The target is a protein from Prymnesiophyceae, a group of marine algae, annotated as containing a pseudouridine synthase RsuA/RluA-like domain. The sequence may be one domain of it. Enzymes of this family modify uridines in RNA.

Target sequence: MLSLAALPCIACCLASPLRVVHETSGLLFLYKPPGLAFHSSPSSPGLLASVRAMQSSGGFPHAGRLYAVHRLDRVTSGLLMLAKTPAAARDVASLLRARRVHKYYVALTSRRPAKKRGVVRGDMQRSRRGQWRLLRTAENPATTRFFSTPVDSGGRALRALVLRPISGRTHQLRVAMKAVGAALLGDEMYDAAERARMEERTYLHAGALRLPGAAVSWE

The site is built mostly from strands. Its middle is greasy, with Val106, Leu108, Phe147, Ala160 and Val162. Around this lie arginines (Arg117, Arg145, Arg156, Arg164, Arg210) and, in loops, the acids Glu199, Glu200 and Glu219.

The binder is a 69-residue minibinder. Two helices, joined by a loop around residues 37 to 44, lie on the site.

Starting sequence: EDDDRDDDEEEEEEDDEEEEFFDRILKILKKLVGKAKKRGGKSNKKSVRKAFKKLRKLFKEFFEFMEED

Predicted complex (target, then binder):
Amino acid sequence: MLSLAALPCIACCLASPLRVVHETSGLLFLYKPPGLAFHSSPSSPGLLASVRAMQSSGGFPHAGRLYAVHRLDRVTSGLLMLAKTPAAARDVASLLRARRVHKYYVALTSRRPAKKRGVVRGDMQRSRRGQWRLLRTAENPATTRFFSTPVDSGGRALRALVLRPISGRTHQLRVAMKAVGAALLGDEMYDAAERARMEERTYLHAGALRLPGAAVSWE
Amino acid sequence: EDDDRDDDEEEEEEDDEEEEFFDRILKILKKLVGKAKKRGGKSNKKSVRKAFKKLRKLFKEFFEFMEED
Repeated sequence: MLSLAALPCIACCLASPLRVVHETSGLLFLYKPPGLAFHSSPSSPGLLASVRAMQSSGGFPHAGRLYAVHRLDRVTSGLLMLAKTPAAARDVASLLRARRVHKYYVALTSRRPAKKRGVVRGDMQRSRRGQWRLLRTAENPATTRFFSTPVDSGGRALRALVLRPISGRTHQLRVAMKAVGAALLGDEMYDAAERARMEERTYLHAGALRLPGAAVSWE
Repeated sequence: EDDDRDDDEEEEEEDDEEEEFFDRILKILKKLVGKAKKRGGKSNKKSVRKAFKKLRKLFKEFFEFMEED
């Protein structure tokens, strides 16, 4: 049952809202809609505030404190894990550091990457207006593996992408694909802004996770 | 005596789990592609099917490349 307070208008209500999609003894898996930031702003509640509101309304399967173990960008939709206990949070954090949580994203681009599949690796540095850029150095590199195939969707020549970040840096996948000449479709920050604004969203979705003993996916 | 049968059954179960996971990724990706075309574009279901059929055939290569670290 969706919270009545979480659906403020008809046009907004047509998008899938934040909700629980899977649960284990120690973890809660949410679907994060695109456009929901992690932290609240003066104009809108973020992910954490939205979860607390759902807990208060009684429509959430866990009443206690939840622990963030990773994040998604505001523009990114898909699976997000929260831990139910400090012990579960430490276990997942340990798995993340050991690269035993395999995160699979799906995405689209209207551009042609320099390689149809490959590895993008390099240090990342903050730039202007909240942007990040990929450096040629690799002292503490972000690493992304990607696989792509062309597709024609509604008369549009697009490429479908499957992305696996080995590390978890801010904007990592968006920057990685820009660096190979294939900025993500609808990404106002990393593609030509005028062209990106013609799209309803940035087409990046955290679609599936593989953990020791588990695999979770959400459409 | 039954080692070939047991080995084949275990290998088939592992492949089935990996194929199921890959099929879930493809289903999610196909849904995302579908959302991009709804902005008044004419559907090209044949091209989408061909692309995903080709991608599906790469299942083992995909896992070998993406999971190899």

The structures are computer models, and the binding effects are predictions scored from those models, not measurements. Each design is compared with the parent sequence, the best so far, and replaces it only if it ranks better.

## Design 1: positions 24, 33 and 58

Q: The design is R24Y + V33Q + L58A. In helix 1, Arg24 rests on the target's Ser217, while Val33 packs on Val151 and Ser153 and its backbone hydrogen-bonds to Ser153. In helix 2, Leu58 packs on Phe147. How does the design rank?

A: It ranks worse than the parent sequence. Tyr24 and Ala58 hold no steady contact, the Gln33 side chain hydrogen-bonds to the backbone of the target's Pro150, and the binder takes a different pose. Lost greasy contact at 33 and 58 is a likely cause, but the changes are not separated.

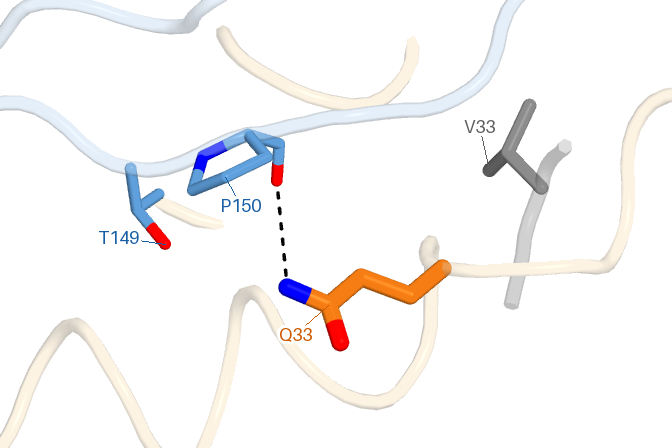
V33Q near the target's Thr149 and Pro150, with the old side chain gray, the new one orange, the target blue, and the old binder laid onto the new pose. Throughout, dashed lines are the polar contacts of just the one model drawn; the text goes by what most predictions agree on, which may be fewer bonds.

## Design 2: positions 24, 61 and 63

Q: Now R24S + E61D + F63M. Arg24 again rests on Ser217, Glu61 packs on the target's Arg117 and forms a salt bridge with it, and Phe63 just grazes Arg210. What follows?

A: The design ranks level with the parent sequence, which stays. Ser24 has no steady contact, Asp61 keeps the salt bridge, and Met63 still only grazes Arg210. Aspartate carries the same charge as glutamate, which may be why so little changes.

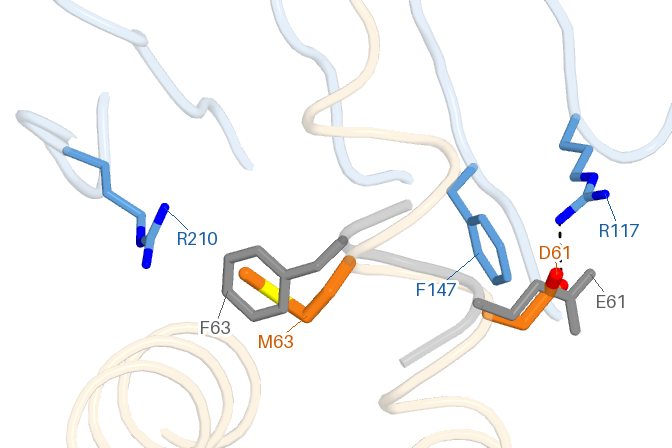
E61D and F63M beside the target's Arg117, Phe147 and Arg210.

## Design 3: positions 61, 65 and 69

Q: E61D returns, this time with F65W + D69N. Phe65, late in helix 2, packs on the target's Gly118 and Val119, and its backbone hydrogen-bonds to Arg145. Asp69, the last residue, forms a salt bridge with Arg164. Better or worse?

A: Predicted binding is stronger, and this design becomes the parent sequence. Asp61 now has no steady contact. Trp65 packs on Gly118, Val119 and Arg145, and the Asn69 side chain hydrogen-bonds to Arg164 and to the backbone of Arg99. Tryptophan's larger aromatic surface may help, though no design tests it alone.

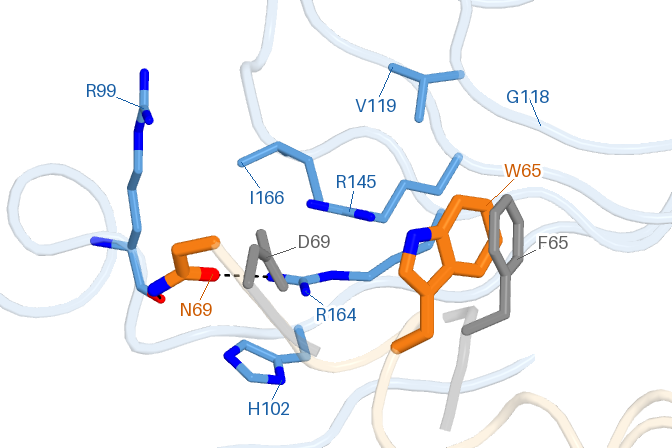
F65W and D69N among the target's Arg99, His102, Gly118, Val119, Arg145, Arg164 and Ile166.

## Design 4: positions 28, 29 and 33

Q: I28L + L29I + V33L swaps one greasy residue for another along helix 1. Ile28 packs on the target's His205, Gly207, Trp218 and Glu219, Leu29 on Val106 and Ala160, and Val33 on Val151 and Ser153. Does the exact shape matter?

A: The ranking is about the same, so the parent sequence stays. Leu28 loses steady contact, Ile29 only grazes Ala160 and Val162, Leu33 keeps Val151, and the pose shifts. All three remain greasy and similar in size, a possible reason, but the thinner contacts do not explain the unchanged rank.

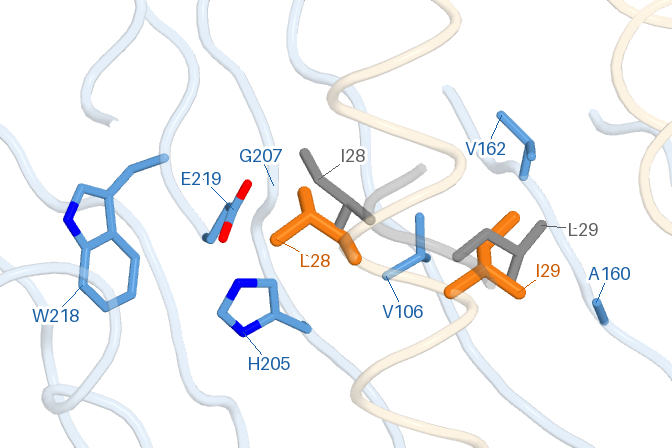
I28L and L29I near the target's Val106, Ala160, Val162, His205, Gly207, Trp218 and Glu219.

## Design 5: positions 24, 27 and 55

Q: Consider R24A + K27R + L55S. Arg24 now grazes Ser217, Lys27 has no steady contact, and Leu55 in helix 2 packs on the target's Phe147 and Thr149. What is the effect?

A: Predicted binding is far weaker. Ala24 grazes the target's Ala11, Arg27 grazes Cys13, and Ser55 keeps only a light touch on Thr149. Small, polar serine probably makes a poor partner for Phe147, but the other changes may contribute.

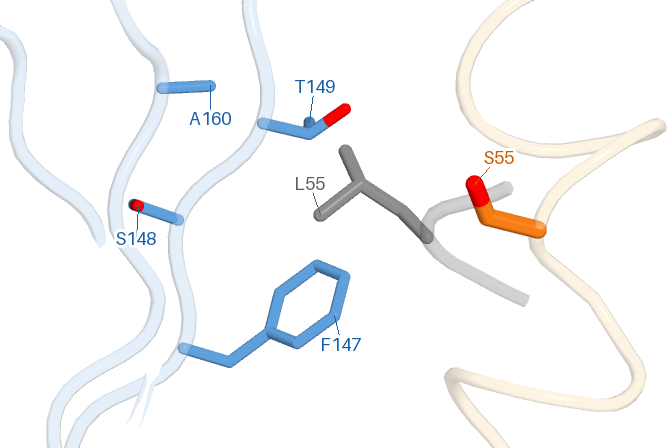
L55S near the target's Phe147, Ser148, Thr149 and Ala160.

## Design 6: positions 20, 35 and 47

Q: The changes are E20R + K35R + S47Q. Glu20 has no steady contact, the backbone of Lys35 hydrogen-bonds to the target's Tyr203, and Ser47, at the start of helix 2, grazes Asp152. Do longer side chains help?

A: This design ranks better and becomes the parent sequence. Arg20 still touches nothing steadily. Arg35 keeps its backbone bond, packs on Tyr203 and adds a salt bridge with Glu200. The Gln47 side chain hydrogen-bonds to the backbone of Pro150 and Asp152 and packs on Val151 and Asp152. Greater reach with polar ends is a plausible reason, shared between 35 and 47.

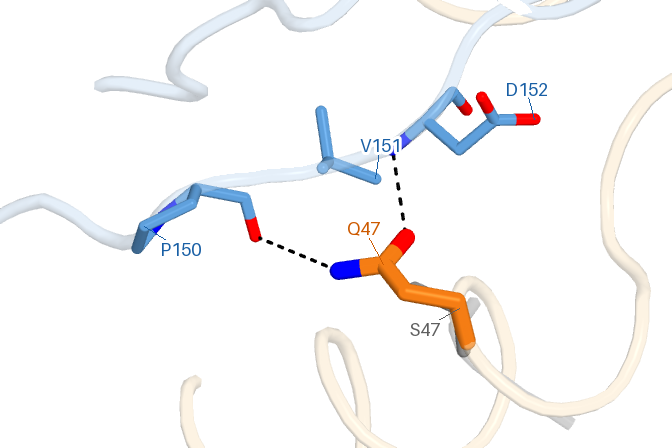
S47Q beside the target's Pro150, Val151 and Asp152.

## Design 7: positions 27, 36 and 58

Q: K27Q + A36E + L58F comes next. Lys27 has no steady contact. Ala36, near the end of helix 1, packs on the target's Tyr203, and its backbone hydrogen-bonds to Arg156. Leu58 packs on Phe147. Is there room for the larger residues?

A: The design ranks far worse, and the model does not settle on a reliable pose, so its new contacts cannot be read. Glutamate is larger than alanine and charged, so it may not fit at 36, but Phe58 or Gln27 could also be at fault.

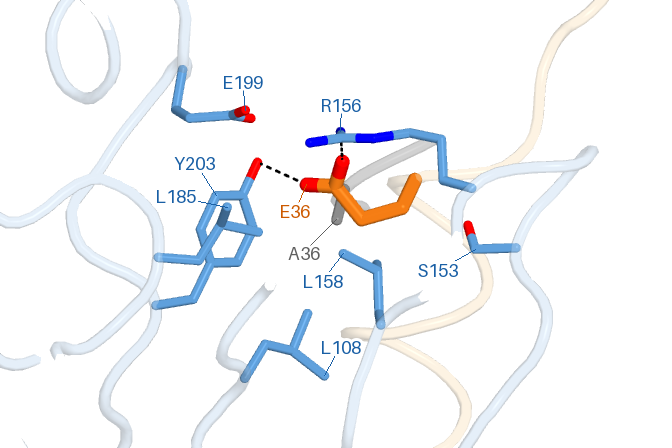
A36E among the target's Leu108, Ser153, Arg156, Leu158, Leu185, Glu199 and Tyr203.

## Design 8: positions 41, 63 and 69

Q: What does G41P + F63E + N69W do? Gly41 in the loop grazes the target's Gly154, Phe63 grazes Tyr104 and Arg210, and Asn69 grazes Arg99, Arg145, Arg164 and Ile166.

A: Predicted binding is far weaker. Pro41 grazes Gly154 and Gly155, and Trp69 has no steady contact. Glu63 packs on Ala215 and Val216 and hydrogen-bonds to Ser217, but in a different pose. The contacts do not show which change is to blame.

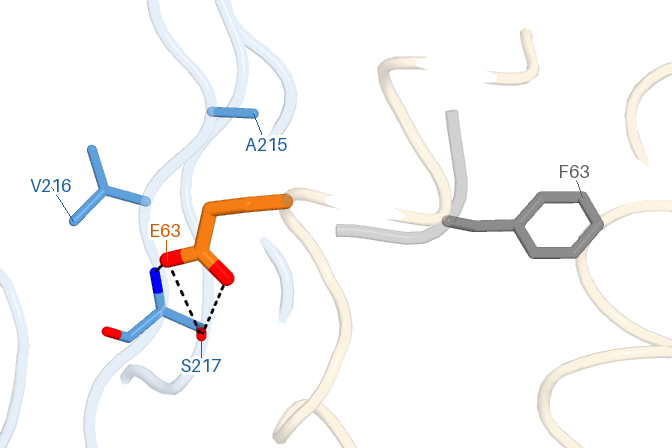
F63E near the target's Ala215, Val216 and Ser217, with the old binder laid onto the new pose.

## Design 9: positions 25, 29 and 31

Q: I25F + L29W + K31V adds greasy surface to helix 1. Ile25 packs on the target's Ala208, Leu29 on Val106 and Ala160, and Lys31 grazes Cys13 and Leu14. Is more always better?

A: No, this one ranks far worse. Yet Phe25 packs on Tyr104, Val106, Val162, Gly207 and Ala208, Trp29 keeps both of its partners, and Val31 packs on Cys13. These contacts do not explain the loss. Crowding by the bulky rings is one possibility.

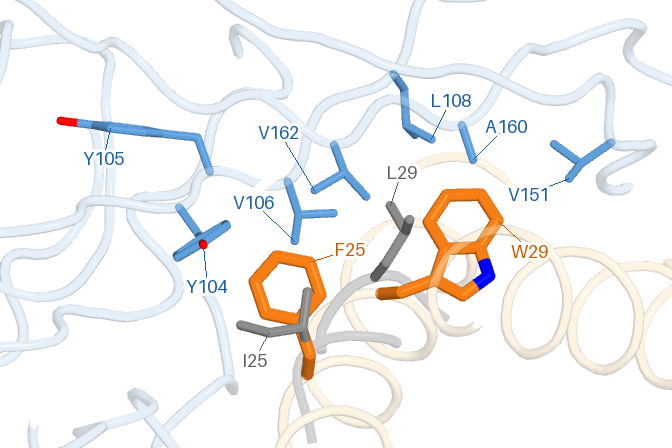
I25F and L29W near the target's Tyr104, Tyr105, Val106, Leu108, Val151, Ala160 and Val162.

## Design 10: positions 37, 38 and 55

Q: Take K37F + K38R + L55Q. Lys37 packs on the target's Gly154, and its backbone hydrogen-bonds to Ser153. Lys38 forms a salt bridge with Glu199 and its side chain hydrogen-bonds to the backbone of Met198, although Arg156, of like charge, is close. Leu55 packs on Phe147 and Thr149. What happens?

A: The design ranks worse. Phe37 packs on Ser153, Arg156 and Leu158, Arg38 finds no steady partner, Gln55 packs on Pro150 instead, and the pose shifts. Polar glutamine probably suits Phe147 less well than leucine does, but the loop changes also count.

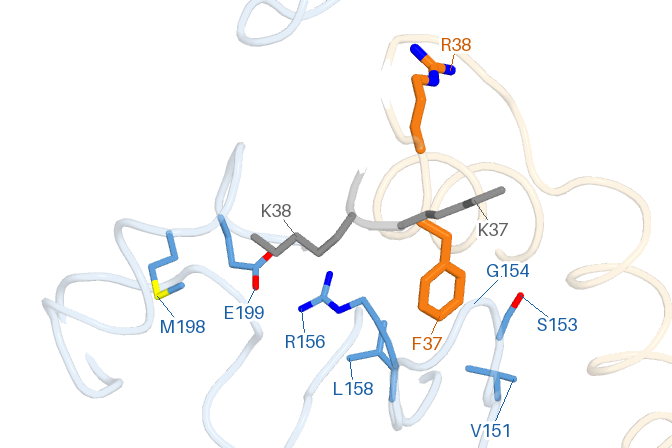
K37F and K38R among the target's Val151, Ser153, Gly154, Arg156, Leu158, Met198 and Glu199.

## Design 11: positions 21, 32 and 66

Q: F21V + L32K + M66A alters three greasy residues. Phe21 packs on the target's Cys9, Tyr104, Ala208 and Arg210, and Leu32 on Leu14, Val106, Ala107, Leu108 and Tyr203. Met66 packs on Tyr104, Arg145, Phe146, Phe147 and Val162, and its backbone hydrogen-bonds to Arg164. Can they be spared?

A: Predicted binding is far weaker. Val21 merely grazes Tyr104, Lys32 and Ala66 hold nothing steadily, and the pose is different. The combined loss of greasy surface is the likely reason, with no way to divide it among the three.

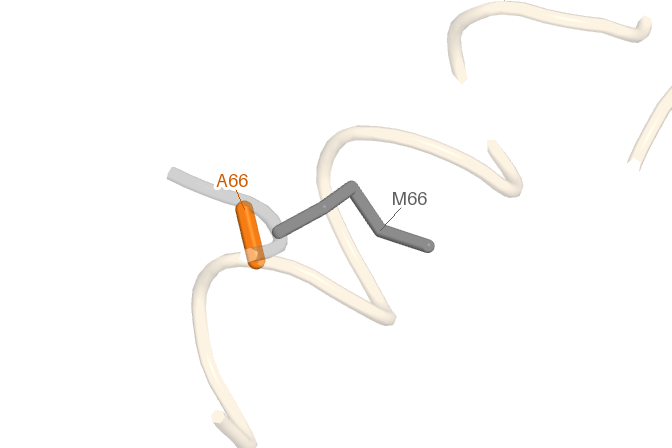
M66A with the old binder laid onto the new pose, where no target residue lies close enough to be drawn.

## Design 12: positions 17, 38 and 54

Q: With E17V + K38M + K54H, Glu17 starts without steady contact, Lys38 has its salt bridge with Glu199 and its bond to Met198, and Lys54 grazes the target's Thr149. Does the design hold up?

A: It ranks worse. Val17 still has no steady contact and His54 gains a hydrogen bond to Thr149, while Met38 packs on Arg156 only. Uncharged methionine cannot pair with Glu199, which probably matters.

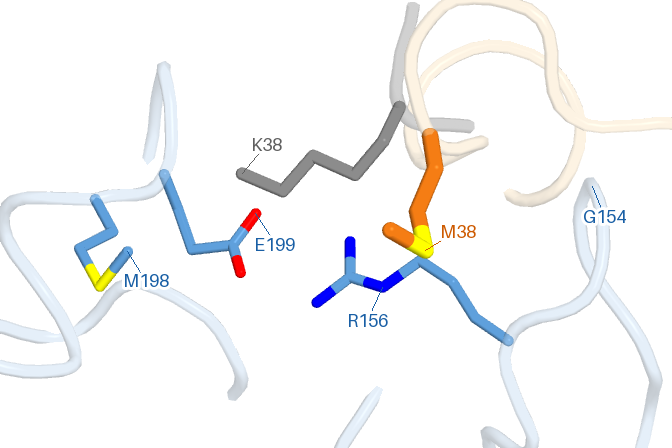
K38M near the target's Gly154, Arg156, Met198 and Glu199.

## Design 13: positions 25, 36 and 48

Q: I25K + A36G + V48M touches both helices. Ile25 packs on the target's Ala208, Ala36 packs on Tyr203 with its backbone bonded to Arg156, and Val48 packs on Asp152. What is the result?

A: The design ranks far worse. Lys25 has no steady contact, Gly36 grazes Asp152, and Met48 packs on Arg156, Leu158 and Tyr203 in a different pose. Putting a charge where greasy Ile25 sat is a likely contributor.

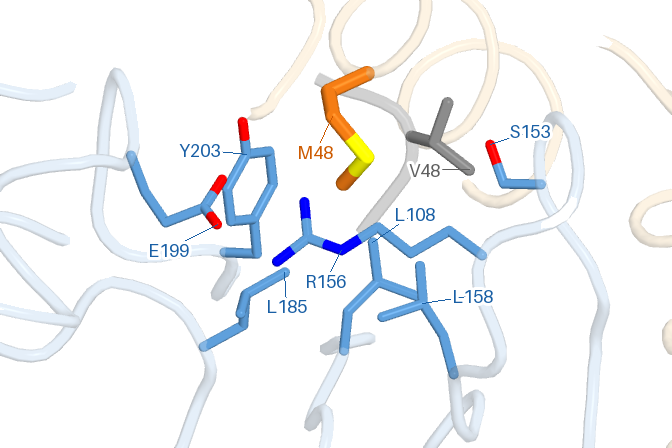
V48M among the target's Leu108, Ser153, Arg156, Leu158, Leu185, Glu199 and Tyr203, with the old binder laid onto the new pose.

## Design 14: positions 21, 51 and 52

Q: In F21N + A51M + F52Y, Phe21 packs on the target's Cys9, Tyr104, Ala208 and Arg210, Ala51 packs on Val151, and Phe52 grazes Val151. Which way does it go?

A: Predicted binding is weaker. Asn21 keeps only Cys9, Met51 packs on Val151 and Asp152, and Tyr52 has no steady contact. Asparagine is small and polar, so it probably cannot replace the aromatic surface of Phe21.

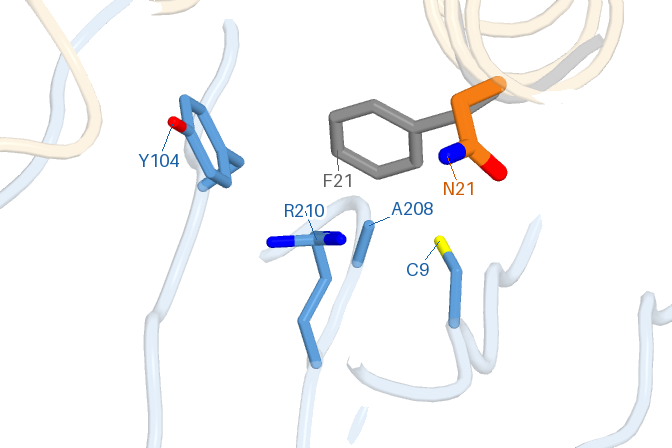
F21N near the target's Cys9, Tyr104, Ala208 and Arg210.

## Design 15: positions 24, 54 and 68

Q: R24E + K54F + E68K changes charge in three places. Arg24 grazes the target's Ala11 and Glu219, and Lys54 grazes Thr149. Glu68 forms a salt bridge with Arg145, and its backbone hydrogen-bonds to Arg164. How does it fare?

A: It ranks far worse. Glu24 grazes Ala6, Phe54 still only grazes Thr149, and Lys68 has no steady contact. Lysine shares its positive charge with Arg145, so repulsion there is a reasonable suspect.

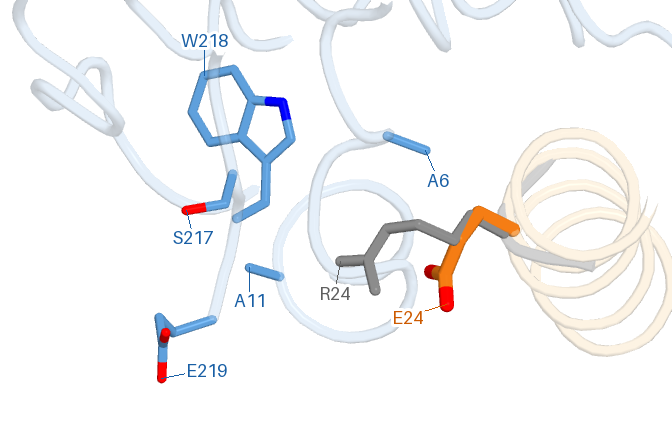
R24E near the target's Ala6, Ala11, Ser217, Trp218 and Glu219.

## Design 16: positions 24, 47 and 67

Q: Next is R24W + Q47L + E67L. Arg24 makes only grazing contact. Gln47 hydrogen-bonds to the backbone of the target's Pro150 and Asp152. Glu67 hydrogen-bonds to His102 and Tyr104 and forms a salt bridge with Arg210, while its backbone bonds to Arg164. Can greasy residues stand in?

A: Predicted binding is far weaker. Trp24 packs on Ala6, Pro8 and Ile10, and Leu67 on Tyr104 and Arg210, but Leu47 has no steady contact. Leucine's side chain can form neither hydrogen bonds nor salt bridges, which likely costs at 47, 67 or both.

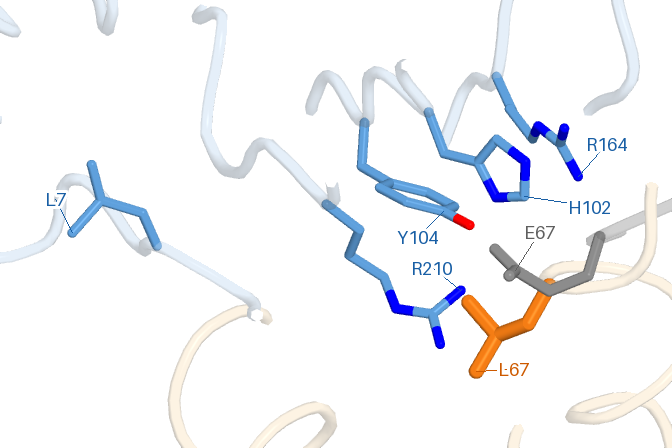
E67L near the target's Leu7, His102, Tyr104, Arg164 and Arg210.

## Design 17: positions 29, 44 and 66

Q: The design is L29M + N44G + M66Q. Leu29 packs on the target's Val106 and Ala160. Asn44 in the loop packs on Asp152, and its backbone hydrogen-bonds there too. Met66 packs on Tyr104, Arg145, Phe146, Phe147 and Val162. What comes of it?

A: The design ranks far worse. Met29 keeps both partners, Gly44 only grazes Asp152, Gln66 has no steady contact, and the pose shifts. Polar glutamine probably suits Met66's largely greasy surroundings poorly, though Gly44 may share the blame.

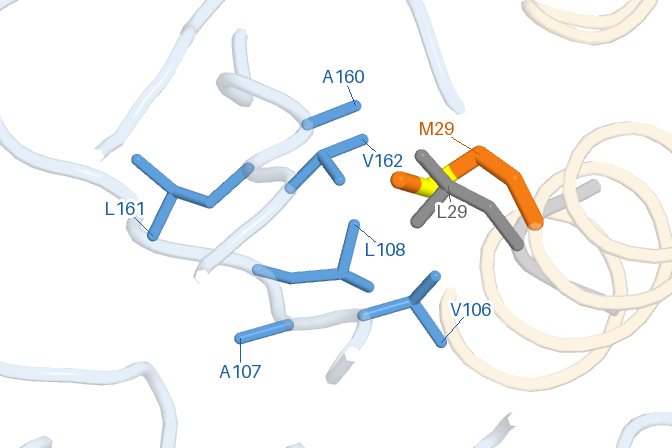
L29M near the target's Val106, Ala107, Leu108, Ala160, Leu161 and Val162.

## The best design

The best design overall is the parent sequence set by design 6. It carries E20R, K35R, S47Q, E61D, F65W and D69N, and by prediction it ranks far better than the starting design.

Final sequence: EDDDRDDDEEEEEEDDEEERFFDRILKILKKLVGRAKKRGGKSNKKQVRKAFKKLRKLFKDFFEWMEEN

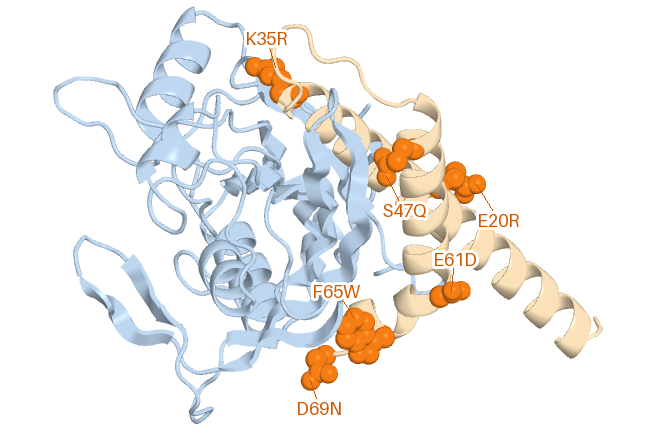
The whole final complex, with the target pale blue, the binder pale orange, and the side chains that differ from the start shown as orange spheres.

## What this target wants from a binder

The predictions favor a greasy core framed by well-placed polar and charged groups. In helix 1, Phe21, Ile25, Leu29 and Leu32 cover the target's strands. Similar greasy residues are tolerated at 28, 29 and 33 in one design, but polar or charged replacements at 21, 25, 32 and 33 appear only in designs that rank worse, and so do bulkier rings at 25 and 29. In helix 2, Leu55, Leu58 and Met66 gather around Phe147. Every change tried at these three sits in a losing design, so medium-sized greasy side chains look safest.

Around that core, charge and reach seem to matter. Acids at 67 and 68 face the target's arginines, Lys38 and Arg35 face Glu199 and Glu200, and Gln47 bonds to the strand backbone. Trp65 offers broad aromatic contact. Small Ala36 is best left alone, since both a larger and a smaller residue there come with far weaker predicted binding.

The predictions advise against charge in the greasy core, lysine opposite Arg145, and added bulk for its own sake. Position 24 offers little: five replacements bring no gain. Because the changes always come in threes, these are leanings about each position, not proof.